Target, 30S ribosome-binding factor RbfA from Buchnera aphidicola: MKKKNRIYRISNELQKTITNILYKNINDPKIKVVNTTISDVKLSSDLSQAKIFVSFLYEKKNIKKNINILQKYSKYIRMLLSKYMTLRIIPKLFFIHDDSLIEGCKISNLIKNTIQKDKLKKKNHKYQVSI

Starting binder, 88 residues: MSEEELEERNVELVKILLKDEDGEILRTLRANVPKSKKVEFLLKIAEAYAKYIKDDFALEMYDEDDNLIATVYVEREDGKVFFEPVVN

The structures here, and every statement about binding, are computed predictions, not measurements.

The starting binder meets the target along two main elements. Its strand 2 (R27 to P34) lies beside the target strand containing T37, I38 and S39, and also reaches the target helix that carries Q15, K16, T19 and Y23. R30 sits centrally here, touching Q15, K16 and T19 while its backbone pairs with that of I38. R27 forms a salt bridge with D98. The binder's helix 2 covers a more greasy area: F41 and K44 rest on L57 and Y58, I45 touches L57 and L101, Y49 touches L101, and Y52 meets S100 and I102. At the edge, E8, V11 and L13 contact V34, Y23 and T19. Each design below is compared with the parent, the best design so far.

### E8->K + F41->V

The double substitution E8->K + F41->V is predicted to impair binding, so the starting binder remains the parent. In the parent, E8 in helix 1 lies against target V34, and F41 in helix 2 covers L57 and Y58. K8 instead contacts Y23 and hydrogen-bonds to N27, while V41 keeps only a faint contact with L57 and Y58. Valine's smaller side chain probably fills less of that greasy patch, but the two changes are not separated, and the binder also shifts its pose.

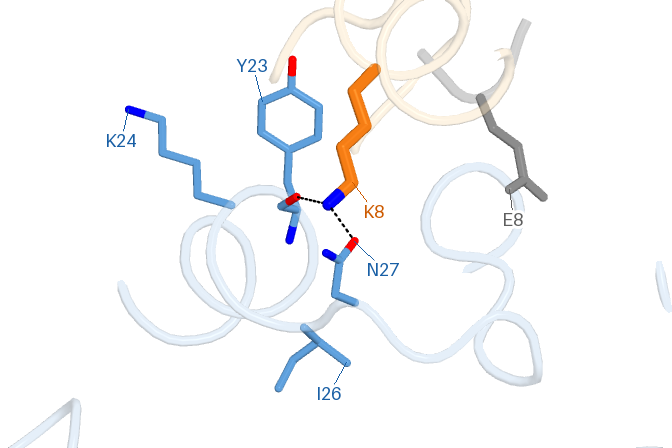
Close-up of E8->K, with the old binder laid onto the new pose: old side chain gray, new one orange, target residues Y23, K24, I26 and N27 blue. These views use one predicted model apiece and draw its polar contacts as dashes; some don't hold up in repeat predictions, and the text doesn't count them.

### L29->A

Shortening the strand 2 side chain with L29->A is predicted to impair binding, and the parent is unchanged. L29 sits against T37 and S39 of the target strand; A29 keeps S39 but loses T37. The pose moves, K44 leaves L57, and F82 picks up Q128. The likely reason is size: alanine offers less nonpolar surface than leucine.

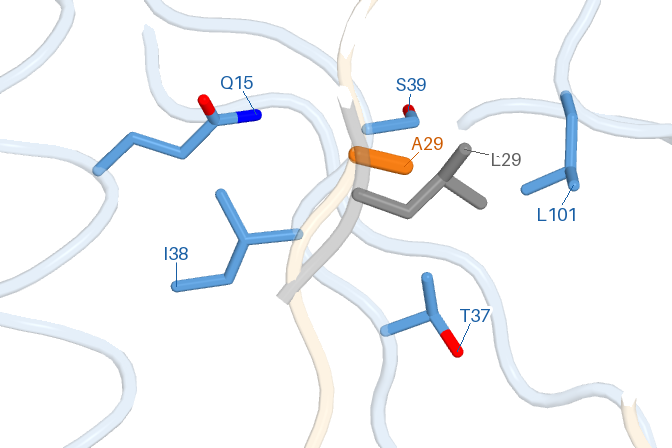
Close-up of L29->A in orange over the old side chain in gray, with target residues Q15, T37, I38, S39 and L101.

### Y52->Q

At the end of helix 2, the substitution Y52->Q is predicted to leave binding about the same, and it is not carried forward. Y52 touches S100 and I102. Q52 gives up I102 but hydrogen-bonds through its side chain to the backbone of S100. Elsewhere, K44 gains a salt bridge with E103 and L43 reaches I111, while I45 loses L101 and R27 trades its bond to the L101 backbone for one to S100. These gains and losses may roughly cancel.

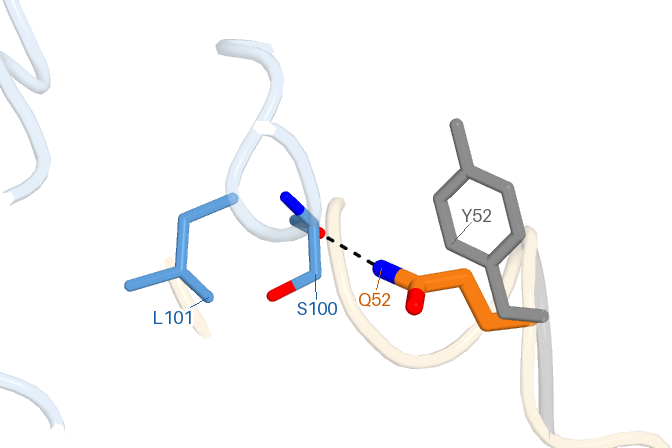
Close-up of Y52->Q, with the old binder laid onto the new pose and target residues S100 and L101 shown.

### L29->T

A second substitution at position 29, L29->T, is predicted to impair binding severely; the parent stays. The leucine's contacts with T37 and S39 have no reliable replacement, because the model does not settle on a placement for T29. Threonine is more polar than leucine, which may suit this spot poorly, but without a dependable pose the contacts cannot explain the size of the drop.

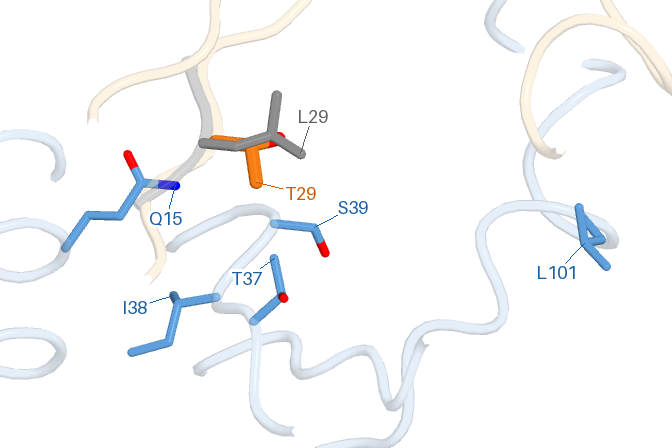
Close-up of L29->T, with target residues Q15, T37, I38, S39 and L101 shown.

### I45->G

The substitution I45->G, in the middle of helix 2, is predicted to impair binding and is set aside. I45 bridges L57 and L101 on the target. G45 has only a marginal contact with L101, and as the pose shifts, K44 also leaves L57 and E8 leaves V34. Glycine has no side chain to cover these two leucines, which probably accounts for much of the loss.

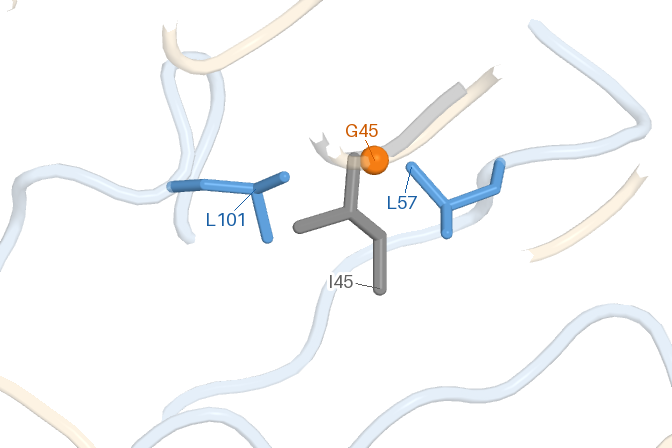
Close-up of I45->G, with target residues L57 and L101 shown.

### L29->Y + Y52->K

Together, L29->Y + Y52->K are predicted to impair binding severely, and the parent is kept. One change replaces the leucine beside T37 and S39 with a large aromatic; the other puts a positive charge where Y52 meets S100 and I102. Neither new side chain has a dependable modelled position, so there are no contacts from which to explain the result or divide the blame.

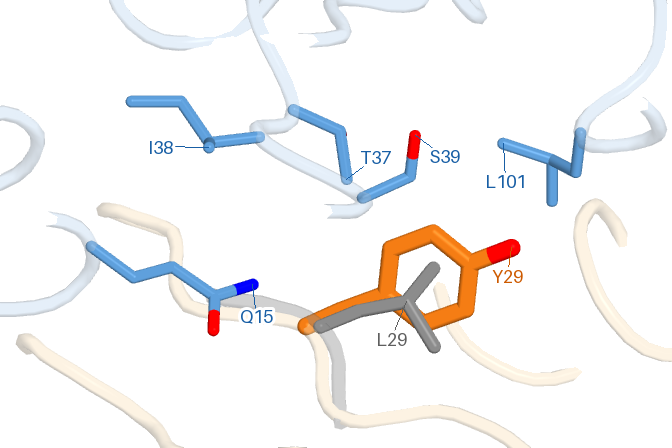
Close-up of L29->Y, with the variant laid onto the earlier design's pose and target residues Q15, T37, I38, S39 and L101 shown.

### L13->Q

In strand 1, L13->Q is predicted to improve binding, and this design becomes the new parent. L13 only rests against T19. Q13 keeps that contact and adds two hydrogen bonds from its side chain, one to N20 and one to the backbone of K16. The pose shifts, F82 gains Q128 and E8 loses V34. A polar side chain probably suits this polar stretch of the target helix better than leucine does.

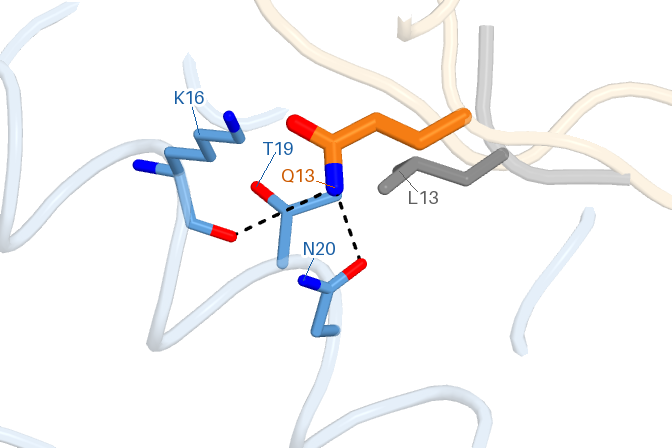
Close-up of L13->Q, with target residues K16, T19 and N20 shown.

### R30->L + D78->N

The pair R30->L + D78->N is predicted to impair binding severely, so the Q13 design remains the parent. R30 contacts Q15, K16 and T19, and its backbone pairs with I38. D78, in a loop, has no steady contact with the target. In the new design neither residue is placed reliably. Leucine does lack arginine's charge and hydrogen-bonding groups, but the result belongs to the pair and the contacts do not resolve it.

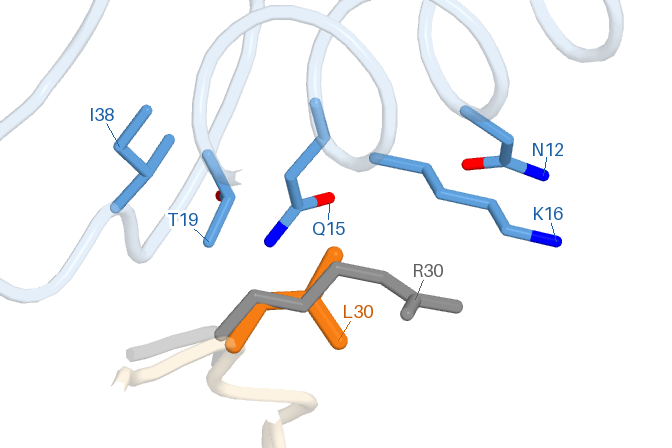
Close-up of R30->L, with target residues N12, Q15, K16, T19 and I38 shown.

### R27->K + R30->Y

With both strand 2 arginines replaced, R27->K + R30->Y is predicted to impair binding severely, and the parent does not change. R27 pairs with D98 and hydrogen-bonds to the backbone of L101 and E103. K27 stays positive but forms its salt bridge with D40 and bonds to the backbone of S39 instead. Y30 still touches Q15, K16 and T19, yet the backbone pairing with I38 is gone. E8 gains contacts around K32 to V34, which evidently do not compensate. The loss of established polar contacts is a plausible cause, with neither substitution singled out.

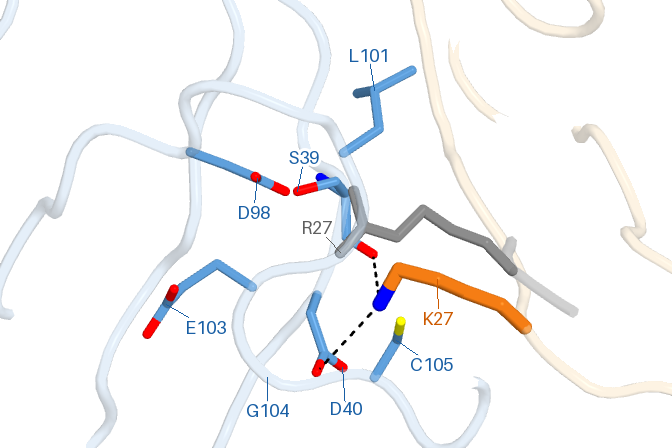
Close-up of R27->K, with target residues S39, D40, D98, L101, E103, G104 and C105 shown.

### E8->H + E47->A

The double substitution E8->H + E47->A is predicted to improve binding and becomes the new parent. Position 8 has a faint contact with Y23 both before and after. E47, in helix 2, has no steady contact, whereas A47 lies against I107. A48 also gains L101, K80 gains Q128, and the backbone of V81 pairs with V129, although R27 and Y49 lose backbone bonds in the L101 to E103 region. A small nonpolar residue likely suits I107 better than a charged one, but the gain is not isolated to either change.

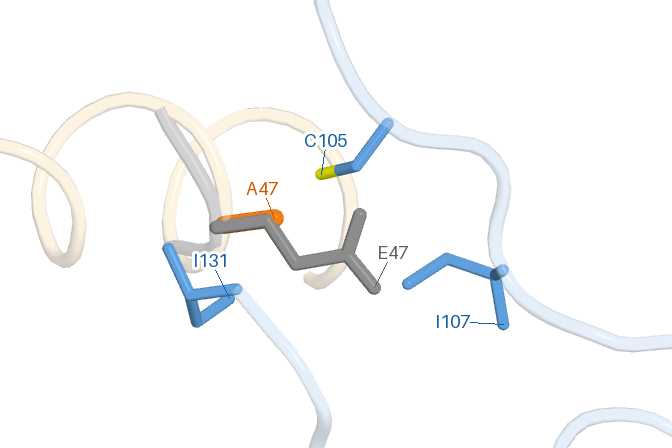
Close-up of E47->A, with the old binder laid onto the new pose and target residues C105, I107 and I131 shown.

### Y52->H

Returning to position 52, Y52->H is predicted to improve binding, and H52 is carried forward in the new parent. Y52 contacts S100. H52 keeps that contact and adds a side-chain hydrogen bond to the S100 backbone. Q52 made the same kind of bond in an earlier parent without a predicted gain, so the bond alone is not a full explanation. Histidine combines polarity with an aromatic ring, which may help.

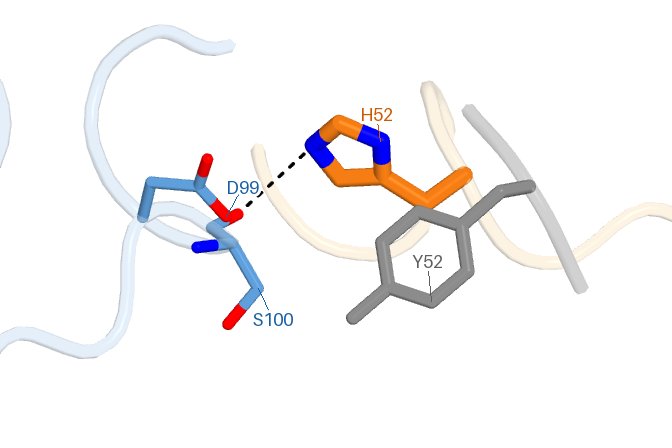
Close-up of Y52->H, with target residues D99 and S100 shown.

### L43->M

In helix 2, L43->M is predicted to impair binding, so the parent stands. L43 nestles among L110, I111 and T114 of a target helix. M43 keeps I111 and reaches I115, but loses L110 and T114. Nearby, E40 gains a salt bridge with K112, yet A47 loses its backbone pairing with C105. Methionine is also nonpolar, so the difference probably lies in how its longer, unbranched side chain fits.

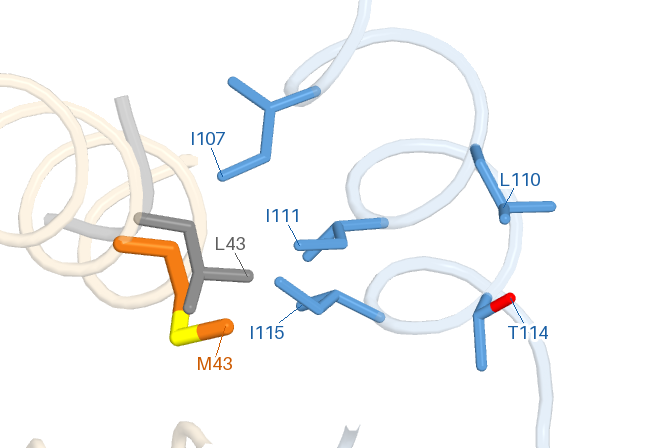
Close-up of L43->M, with target residues I107, L110, I111, T114 and I115 shown.

### N32->I + F83->L

Combining N32->I + F83->L is predicted to impair binding, and the parent is retained. N32, in strand 2, hydrogen-bonds through its side chain to the T19 backbone and touches Y23. I32 loses that bond but spreads over T19, L22, Y23 and V33. L83 keeps V129 and the backbone pairing with Y127 but drops L110. Q13 also loses K16. More greasy contact evidently does not offset the losses, perhaps because isoleucine cannot replace asparagine's polar bond.

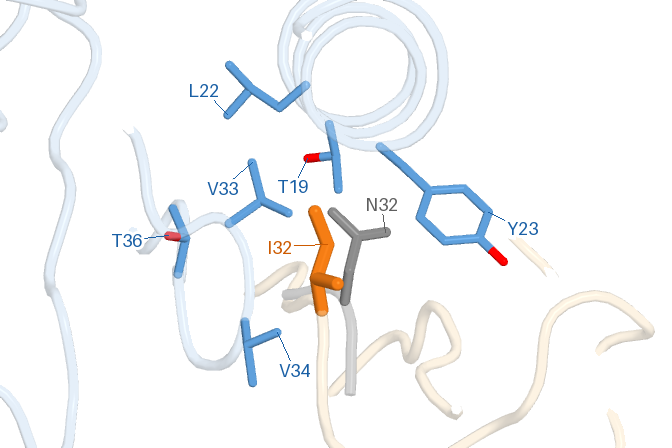
Close-up of N32->I from the design that also carries F83->L, with target residues T19, L22, Y23, V33, V34 and T36 shown.

### N32->I

Tested alone, N32->I is predicted to impair binding, and the parent keeps N32. As in the paired design, I32 gains nonpolar contacts, here with L22, V33 and V34, while the side-chain bond to the T19 backbone disappears. Q13 again loses K16, and H8 loses its backbone bond to Y23. This substitution is therefore enough by itself for a predicted loss, probably through the missing polar contacts.

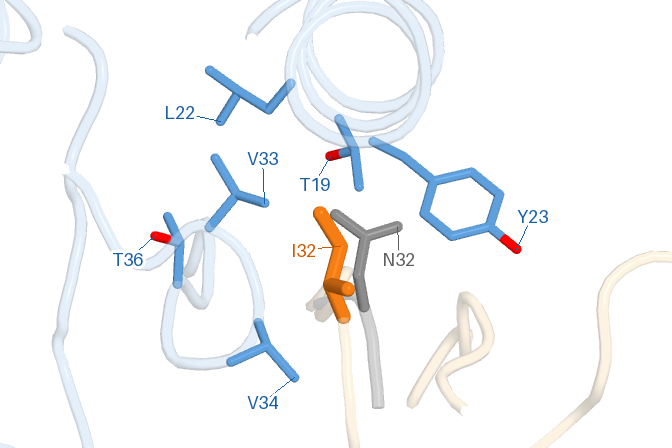
Close-up of N32->I as a single substitution, with target residues T19, L22, Y23, V33, V34 and T36 shown.

### Q13->R

The substitution Q13->R is predicted to impair binding severely and is not kept. Q13 bonds to N20 and to the K16 backbone, and touches K16 and T19. R13 still bonds to N20 and reaches Y23, but loses K16 and T19 and comes close to K24, another positive charge. Repulsion between like charges is a likely contributor. L43 also loses L110 and T114.

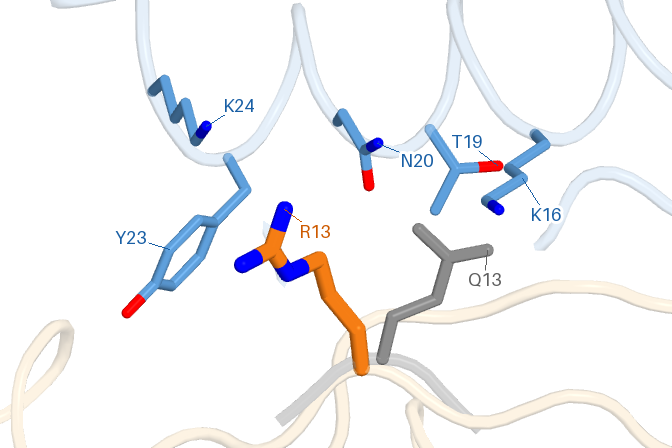
Close-up of Q13->R, with target residues K16, T19, N20, Y23 and K24 shown.

### N32->I + A48->S

The pair N32->I + A48->S is predicted to impair binding severely, leaving the parent in place. I32 again exchanges the T19 backbone bond for nonpolar neighbors, and Q13 again loses K16. S48 stays against L101, just as A48 does. The drop is larger than for N32->I alone, but the contacts do not show why, and serine's effect by itself is untested.

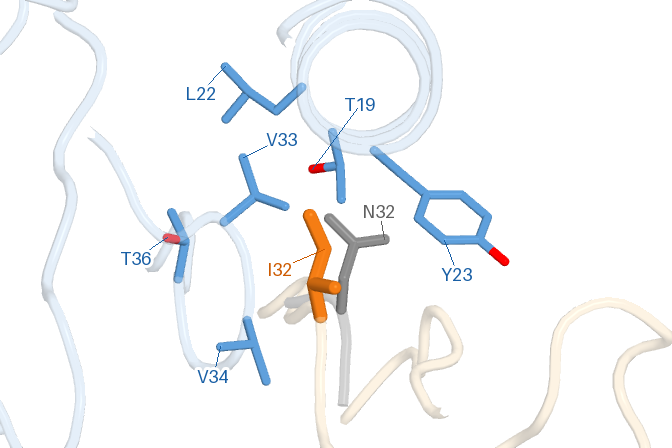
Close-up of N32->I from the design that also carries A48->S, with target residues T19, L22, Y23, V33, V34 and T36 shown.

### Y49->H

One turn before H52, Y49->H is predicted to impair binding, and the parent keeps its tyrosine. Y49 lies against L101, while H49 has only a slight contact there. R27 also loses S39, and L43 loses L110 and T114, though A50 gains I131. Histidine is smaller and more polar than tyrosine, so it probably covers the leucine less well.

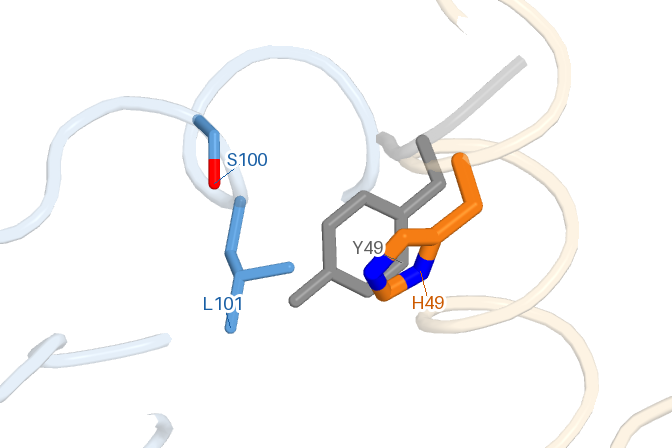
Close-up of Y49->H, with target residues S100 and L101 shown.

### Final design

The best design carries E8->H, L13->Q, E47->A and Y52->H, and is predicted to bind far better than the starting binder.

Final binder: MSEEELEHRNVEQVKILLKDEDGEILRTLRANVPKSKKVEFLLKIAAAYAKHIKDDFALEMYDEDDNLIATVYVEREDGKVFFEPVVN

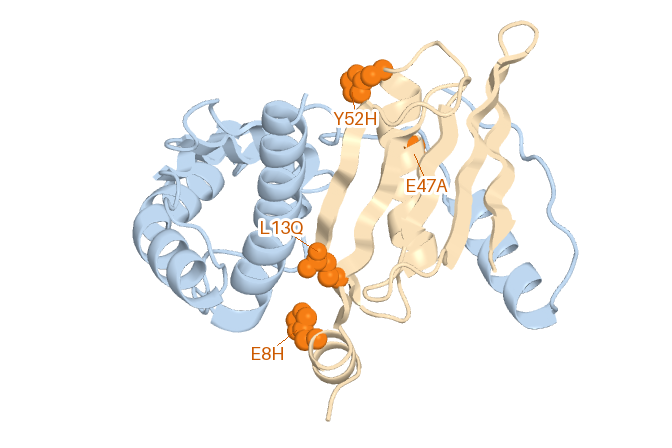
The whole final complex, with the target in pale blue, the binder in pale orange, and the side chains that differ from the start as orange spheres.

### What this target favors

The predictions favor a polar, uncharged side chain at binder position 13, beside K16, T19 and N20: glutamine is preferred to leucine, and arginine, close to K24, is strongly disfavored. Position 32 favors asparagine, which bonds to the T19 backbone; isoleucine is disfavored alone and in both pairs, despite its added nonpolar contacts.

Along the target strand, position 29 favors leucine against T37 and S39. Alanine and threonine are each disfavored, as is tyrosine in a pair. Keeping R27 and R30 looks prudent, since they hold D98 and the Q15 to T19 helix face, but their replacements were only tried in combinations.

Helix 2 needs nonpolar side chains that fit: leucine at 43 for L110, I111 and T114, isoleucine at 45 for L101, and tyrosine at 49, also for L101. Phenylalanine at 41 appears useful on L57 and Y58, though its replacement was tested only alongside another change. Alanine at 47 suits I107, but its benefit is not separated from that of histidine at 8.

Next to S100, position 52 favors histidine over tyrosine. Glutamine gave no clear change there, and lysine appeared only in a strongly disfavored pair. Overall, the predictions favor matching polar side chains to the K16 to N20 stretch and well-fitted nonpolar ones to the leucine-rich surface, while avoiding extra positive charge near K24 and truncation in helix 2.